# Side-chain changes in a minibinder against ribosomal protein mL53

The starting design was a 90-residue minibinder modelled against mL53, a protein of the large mitochondrial ribosomal subunit, from Clupeocephala.

Target sequence: MAASRGAVVLKTVKKIIVQFCPFESNVRSTREFLIVVGSEKARATNMNCEVITEVKHDRSEPTIDITFLDGERLLMKGSKLTTQELLSALQTRCSAKDPQAKAGDKK

Starting design: NFIEEFLNEDFDLSSEEKVEDFFYKALKTLENAILKYGKGVSEKYQLRKLDRIDDYYKEAMDNFEEVDLEDIQKKVKEEIKELYDLFMNN

A model of the two together, with the target as the first chain:
């Protein structure tokens, strides 16, 4: 599937921790990522996936920390990446780990 | 629940630091509410609520000495309550 912003599958994801300082200029993509992965559609793909926000007050850089069911960790720095880049990185990892997605996915 | 606790708390707005703390708690409350209850409300609407809170923050901090901070507190709580009511009615 083309990089659709509403089509996130969390089947292989155990936990997503989204951390940001909400009033900094560099947080828009991280906020948008959070809304997409916390959406009804995304959560329906895996009701056991834990999505956690941590709103910080210390001007720290926005981060997205993803733990997959197989134990892999993906850490993204949201200040440098667009929403599409963040979602694509997640979707690429999820597709690589999902046997059904591998069977139907292009190389 | 944590949203009702936030809405019913009367926050100290006597300093810029206290105002920042209020807004950080407001956004934390709103984002956790979206994650827990976000059923039936569009992502675009949810993002607009976050943007409105951001706008109130900038108004409060840019104009700290001049704005009615109690009015801003009420308006921020109204934004969160409106979204919460939609979550509970859907």
């Amino acid at each position: 599937m083309a990089a659709s912003r509403g089509a996130v599958v969390l089947k292989t994801v155990k936990k997503i921790i989204v951390q940001f300082c909400p009033f900094e200029s560099n947080v828009r993509s991280t906020r948008e990522f959070l809304i997409v992965v916390g959406s009804e559609k995304a959560r329906a793909t895996n009701m056991n996936c834990e999505v956690i926000t941590e709103v910080k007050h210390d001007r720290s850089e926005p981060t997205i920390d993803i733990t997959f069911l197989d134990g892999e960790r993906l850490l993204m720095k949201g200040s440098k990446l667009t929403t599409q880049e963040l979602l694509s990185a997640l979707q690429t990892r999820c597709s690589a780990k999902d046997p059904q997605a591998k069977a139907g996915d292009k190389k | 629940n944590f949203i009702e606790e936030f809405l019913n708390e009367d926050f100290d707005l006597s300093s810029e630091e206290k105002v920042e703390d209020f807004f950080y708690k407001a956004l934390k409350t709103l984002e956790n509410a979206i994650l827990k209850y976000g059923k039936g409300v569009s992502e675009k609407y949810q993002l607009r609520k976050l943007d409105r809170i951001d706008d109130y923050y900038k108004e409060a901090m840019d104009n700290f000495e001049e704005v009615d901070l109690e009015d801003i507190q009420k308006k921020v709580k109204e934004e969160i309550k409106e979204l919460y009511d939609l979550f509970m009615n859907n």

All structures and effects on binding described here came from a prediction model, and none was measured at the bench.

Binder helix 2 lay across the target's strands and loops, with Y24 and L27 against target P22 and F23, E31 against target F20 and L34, and L35 among target L34, V51 and T53. Binder helix 3 followed a target helix, placing E43, L47 and L50 around target I35, while D51 and D54 formed salt bridges with target R28 and R31, respectively.

Each candidate made one change to the parent sequence, the best binder up to that point.

## Candidate 1: L35Y

L35Y, in helix 2, came out behind in the prediction. The leucine had nestled against target L34, V51 and T53, its backbone hydrogen-bonded to target R43. With tyrosine the binder could not be placed reliably, perhaps because the ring was too bulky.

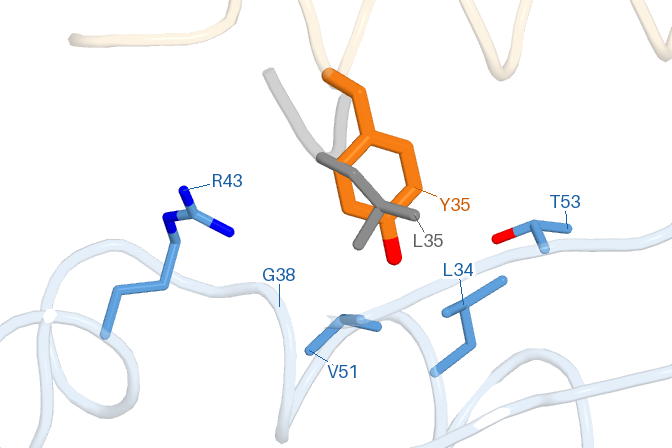
Binder L35Y, with the old side chain in gray, the new one in orange, and target L34, R43, V51 and T53 in blue. Here and below, any dashes link polar atoms that lie close in one sampled model; a bond that most other predictions lack is treated as absent in the text.

## Candidate 2: D54L

Computed binding went down with D54L in helix 3. Leucine could not reproduce the aspartate's salt bridge to target R31, a possible cost, although the complex was too uncertain to confirm it.

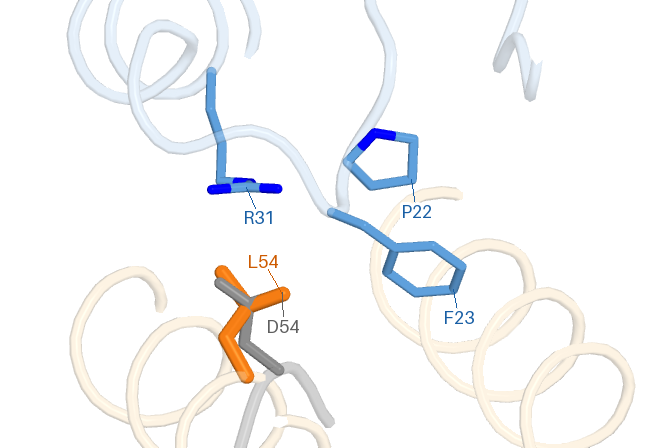
Binder D54L near target P22, F23 and R31.

## Candidate 3: E31N

E31N, in helix 2, fell behind the parent sequence in the prediction. Glutamate had rested against target F20 and L34. No dependable arrangement emerged for asparagine, which was plausibly too short and polar to cover that hydrophobic patch.

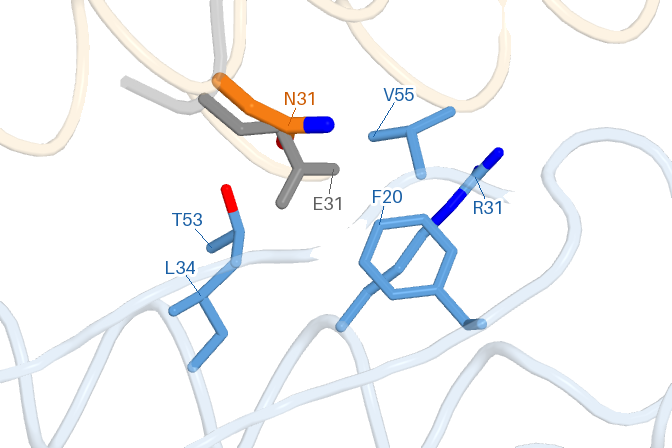
Binder E31N with target F20, L34 and T53.

## Candidate 4: D21F

D21F lowered computed binding. This helix 2 aspartate had made no consistent contact with the target, and the variant's placement was uncertain, so the contacts did not explain the loss.

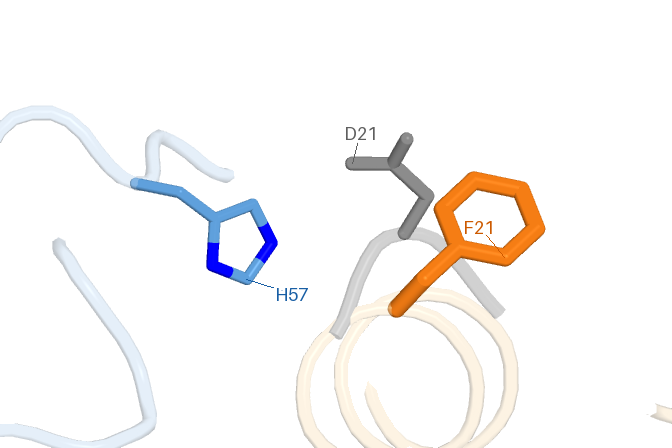
Binder D21F and target H57.

## Candidate 5: L35K

With L35K, the binder came out behind in the prediction. It found no well-defined position on the target. Lysine's charge probably suited the largely nonpolar site at target L34, V51 and T53 poorly.

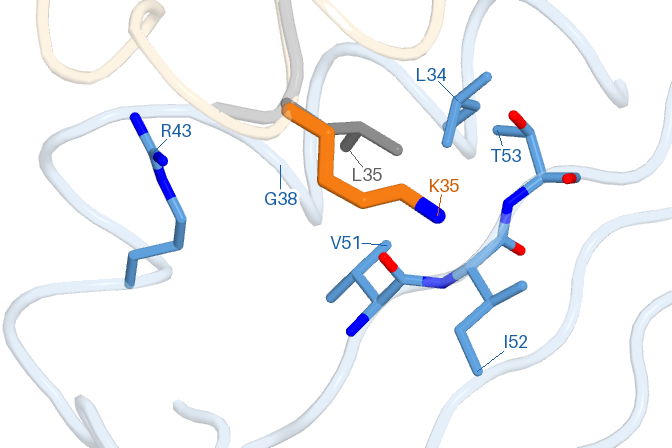
Binder L35K laid onto the parent's pose, near target L34, V51 and T53.

## Candidate 6: D54S

D54S sent computed binding down. Serine offered no charge for target R31, and the docking became uncertain. Since a small polar residue and a hydrophobic one had both lost, the position seemed to prefer aspartate's short, charged side chain.

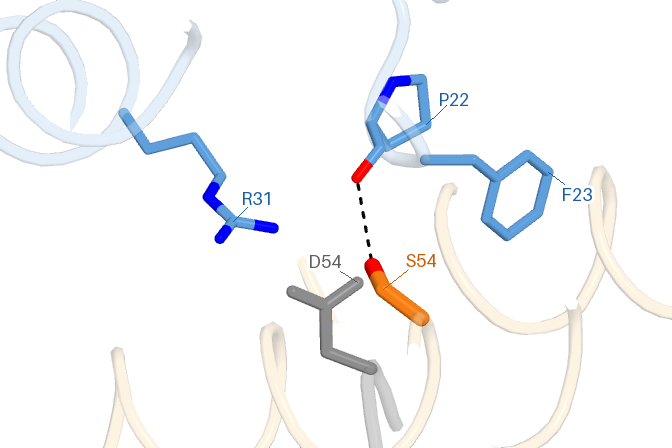
Binder D54S beside target P22, F23 and R31.

## Candidate 7: D51E

D51E, in helix 3, came out ahead in the prediction and became the parent sequence. Glutamate kept the salt bridge to target R28, and its extra methylene may have eased the reach. The gain came despite lost contacts between binder I34 and target I35, binder G40 and target E40, and binder E43 and target S39.

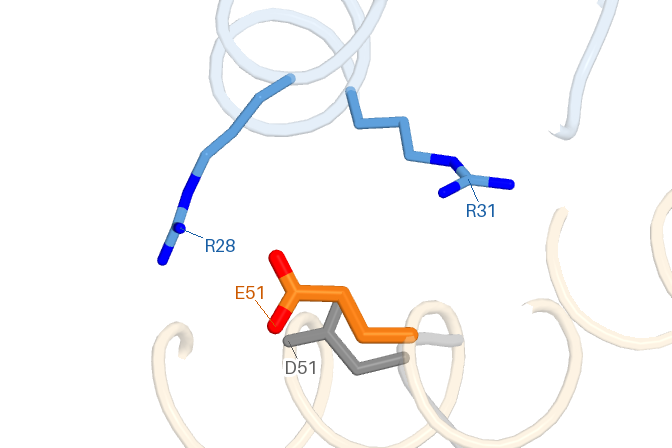
Binder D51E with target R28 and R31.

## Candidate 8: E43D

Computed binding stayed about level with E43D in helix 3, and the change was not kept. Glutamate had touched target I35 and V36, whereas the shorter aspartate reached only I35, suggesting that the V36 contact contributed little.

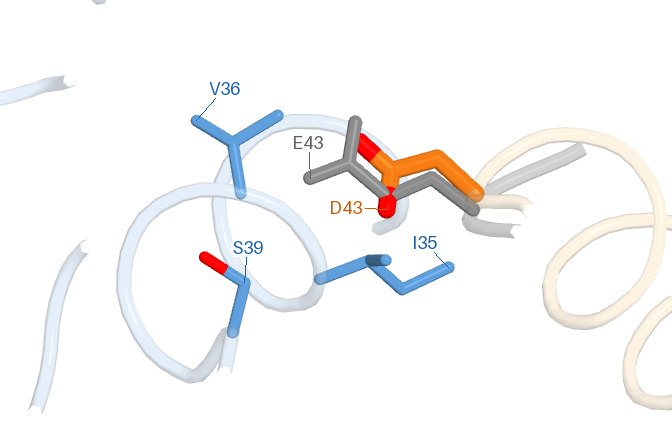
Binder E43D near target I35, V36 and S39.

## Candidate 9: Y24T

Y24T, in helix 2, came out far behind in the prediction. Tyrosine had spanned target P22, F23, V55, K56 and H57. Threonine presumably could not replace that broad aromatic surface, and the model no longer settled on a complex.

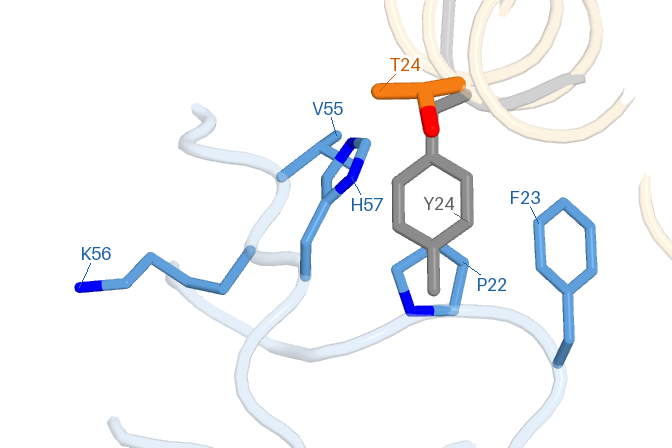
Binder Y24T laid onto the parent's pose, with target P22, F23, V55, K56 and H57.

## Candidate 10: D54W

Computed binding dropped sharply with D54W. In this parent, aspartate had touched target F23 and paired with target R31. Tryptophan removed the charge and may have crowded the site, though no reliable structure showed how.

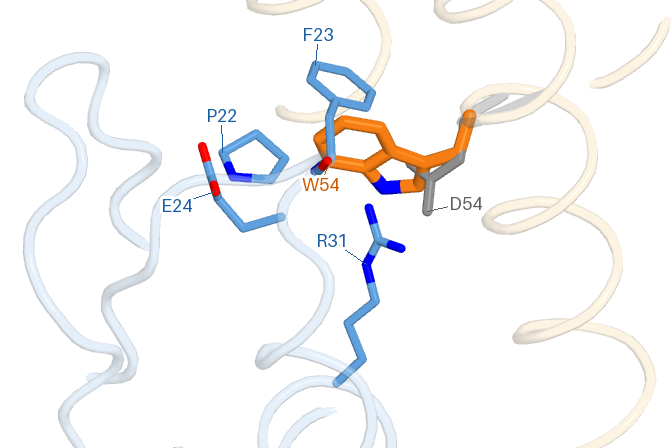
Binder D54W laid onto the parent's pose, near target F23 and R31.

## Candidate 11: L35F

L35F finished far behind the parent sequence in the prediction. Leucine's fit against target L34, V51 and T53 gave way to an unresolved complex. Phenylalanine lacks tyrosine's hydroxyl, so the ring itself was the likely problem for both.

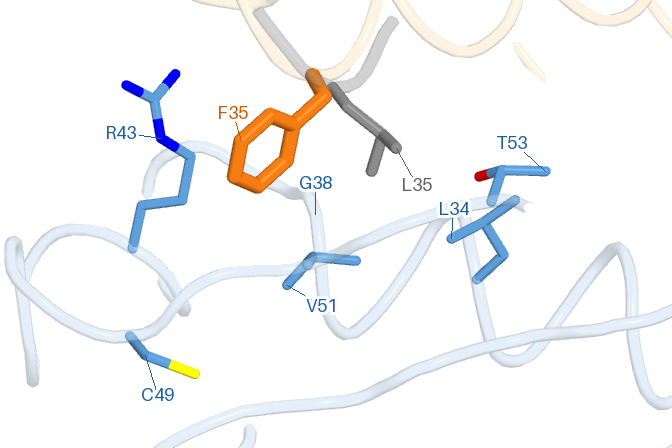
Binder L35F among target L34, R43, V51 and T53.

## Candidate 12: N32L

N32L, in helix 2, drove computed binding steeply down. Asparagine, hydrogen-bonded to target T53 in the starting design, only grazed it in this parent. The leucine variant could not be placed with confidence, and so slight a contact did not explain so large a loss.

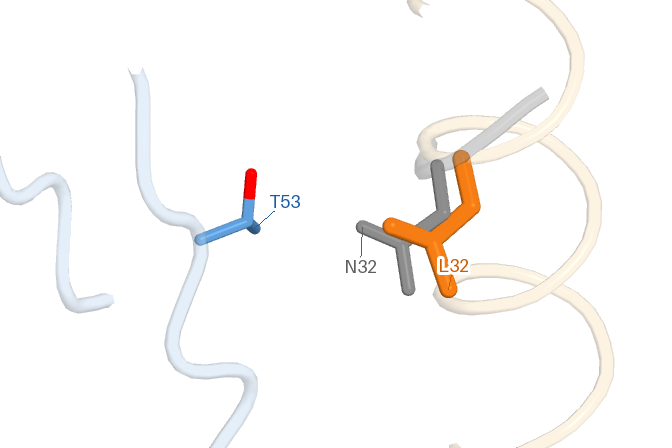
Binder N32L and target T53.

## Candidate 13: L47K

The prediction put L47K, in helix 3, far behind. Leucine had lain against target R31, E32 and I35. Lysine left the binding mode unclear, possibly because it brought a positive charge next to an arginine and a hydrophobic surface.

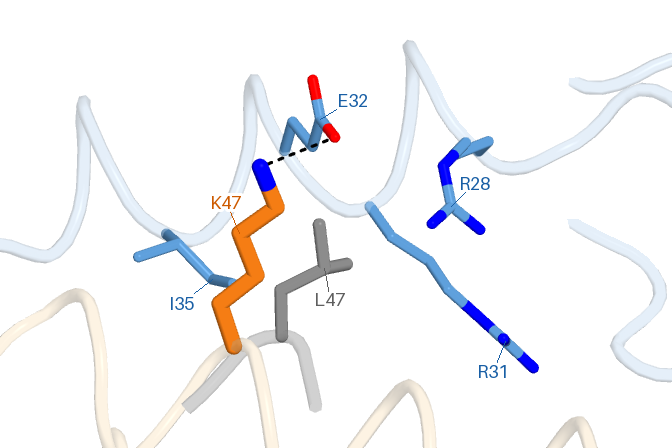
Binder L47K near target R28, R31, E32 and I35.

## Candidate 14: L27M

Computed binding went up strongly with L27M in helix 2, which joined D51E in the parent sequence. Methionine touched target P22 and F23, as leucine had. Elsewhere, binder I34 regained target I35, binder L35 reached target G38, and binder G40 recovered its backbone hydrogen bond to target E40. Binder Q46 lost contact with target I35, and binder D54 lost its salt bridge to target R31, so that bridge alone was unlikely to explain the preference for aspartate. The flexible, unbranched methionine may have let the helix seat better.

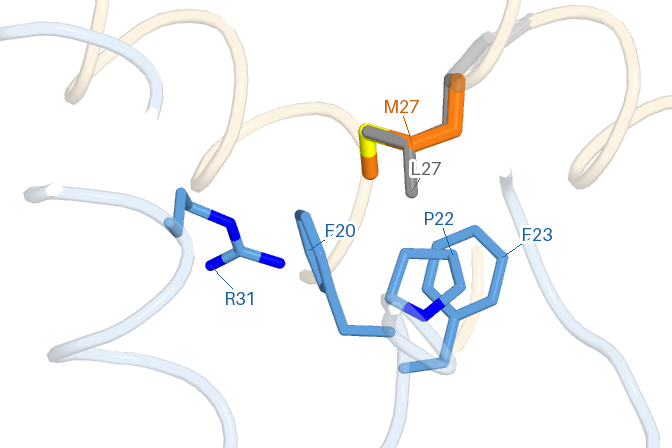
Binder L27M with target F20, P22, F23 and R31.

## Candidate 15: E31L

E31L came out ahead in the prediction and was carried forward. Glutamate had touched target F20 and L34 and hydrogen-bonded to target T53, whereas leucine lay against F20 and T53. A nonpolar side chain beside the aromatic ring apparently outweighed losing both that bond and the backbone bond from binder L35 to target R43.

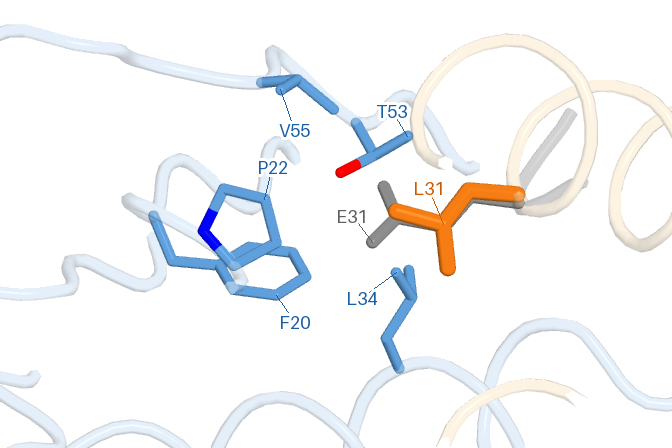
Binder E31L beside target F20, L34 and T53.

## Candidate 16: L35V

With L35V, computed binding went down. Valine kept target L34 and V51 and restored the backbone bond to target R43, but no longer reached target T53. Binder E43 also stopped resting against target S39. Valine probably underfilled a site that the aromatic rings had overfilled.

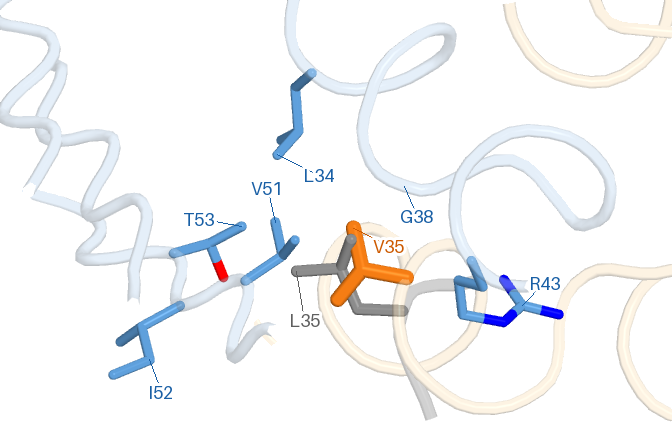
Binder L35V with target L34, R43, V51 and T53.

## Candidate 17: L31T

L31T trailed the parent sequence in the prediction. Threonine touched target L34 and hydrogen-bonded to target T53 but gave up target F20. Binder N32 also gained a bond to that threonine of the target, and binder Y24 reached target K56. Covering the F20 ring seemed to matter more than these additions.

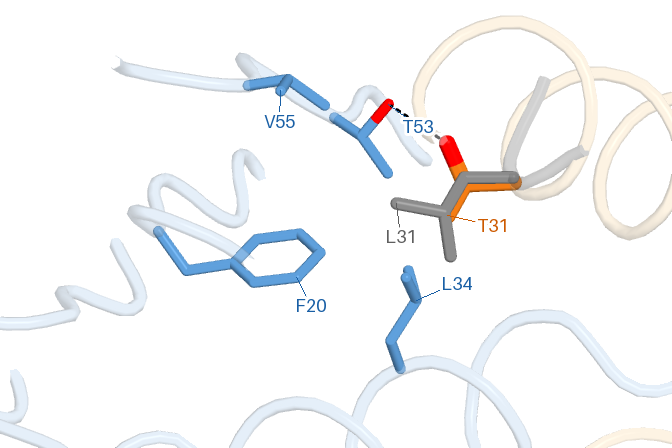
Binder L31T near target F20, L34 and T53.

## Candidate 18: K28E

K28E, in helix 2, left computed binding essentially unchanged, and lysine was retained. Both side chains leaned on target V55, suggesting that this contact used their carbon stems and depended little on charge.

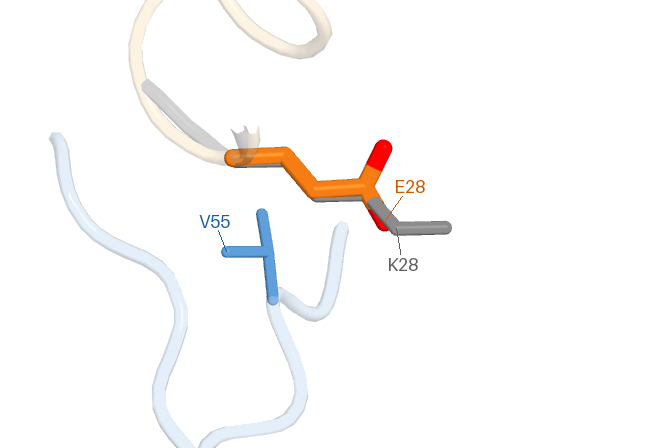
Binder K28E and target V55.

## Candidate 19: I34E

I34E, in helix 2, came out behind in the prediction. Glutamate still touched target I35, but probably suited it less well than hydrophobic isoleucine. Binder L31 lost target T53 and binder L35 lost target V51, although L35 regained its backbone bond to target R43 and binder Q46 met target I35.

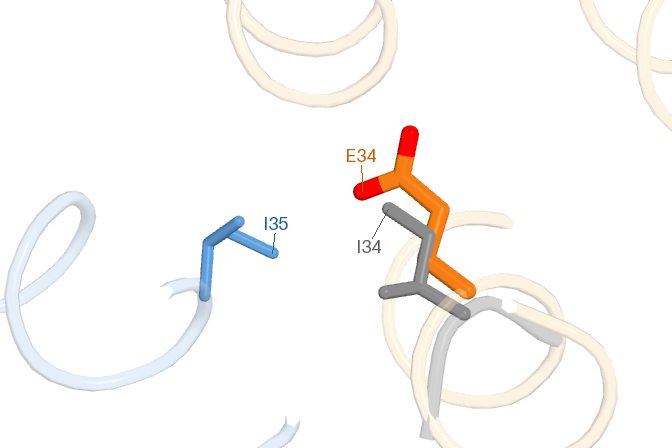
Binder I34E beside target I35.

## The design with L27M, E31L and D51E

Candidate 15 was the best overall. It carried D51E, L27M and E31L, had a confidently modelled interface, and came out far ahead of the starting design in the prediction.

Final sequence: NFIEEFLNEDFDLSSEEKVEDFFYKAMKTLLNAILKYGKGVSEKYQLRKLERIDDYYKEAMDNFEEVDLEDIQKKVKEEIKELYDLFMNN

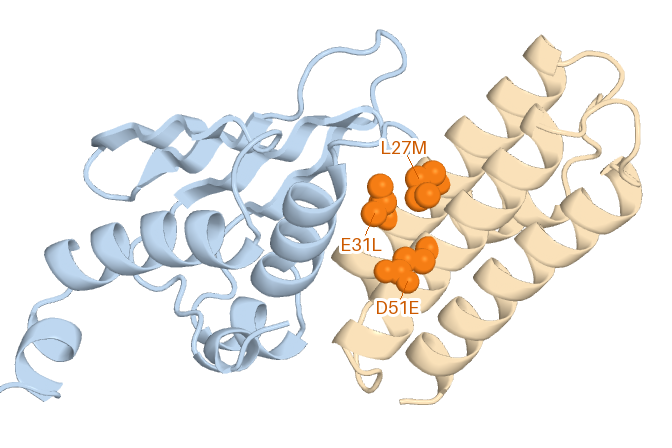
The final complex, with the target in pale blue, the binder in pale orange, and the side chains of binder M27, L31 and E51 as orange spheres.

## What this target wants from a binder

The predictions favored a closely fitted hydrophobic face on binder helix 2: a broad aromatic at 24 and methionine at 27 against target P22 and F23, leucine at 31 over target F20, and leucine at 35 among target L34, V51 and T53. Target I35 was best served by nonpolar residues at binder 34 and 47. On helix 3, the predictions preferred glutamate at 51, paired with target R28, and aspartate at 54. They also favored keeping binder D21 and N32, for reasons the contacts left open.

The binder changes to avoid, by these predictions, were charges at 34, 35 or 47, rings or a smaller side chain at 35, and short polar residues at 24 or 31. K28E and E43D were tolerated without benefit. Around target F20 and T53, nonpolar side chains of the right size appeared to do more for computed binding than extra hydrogen bonds.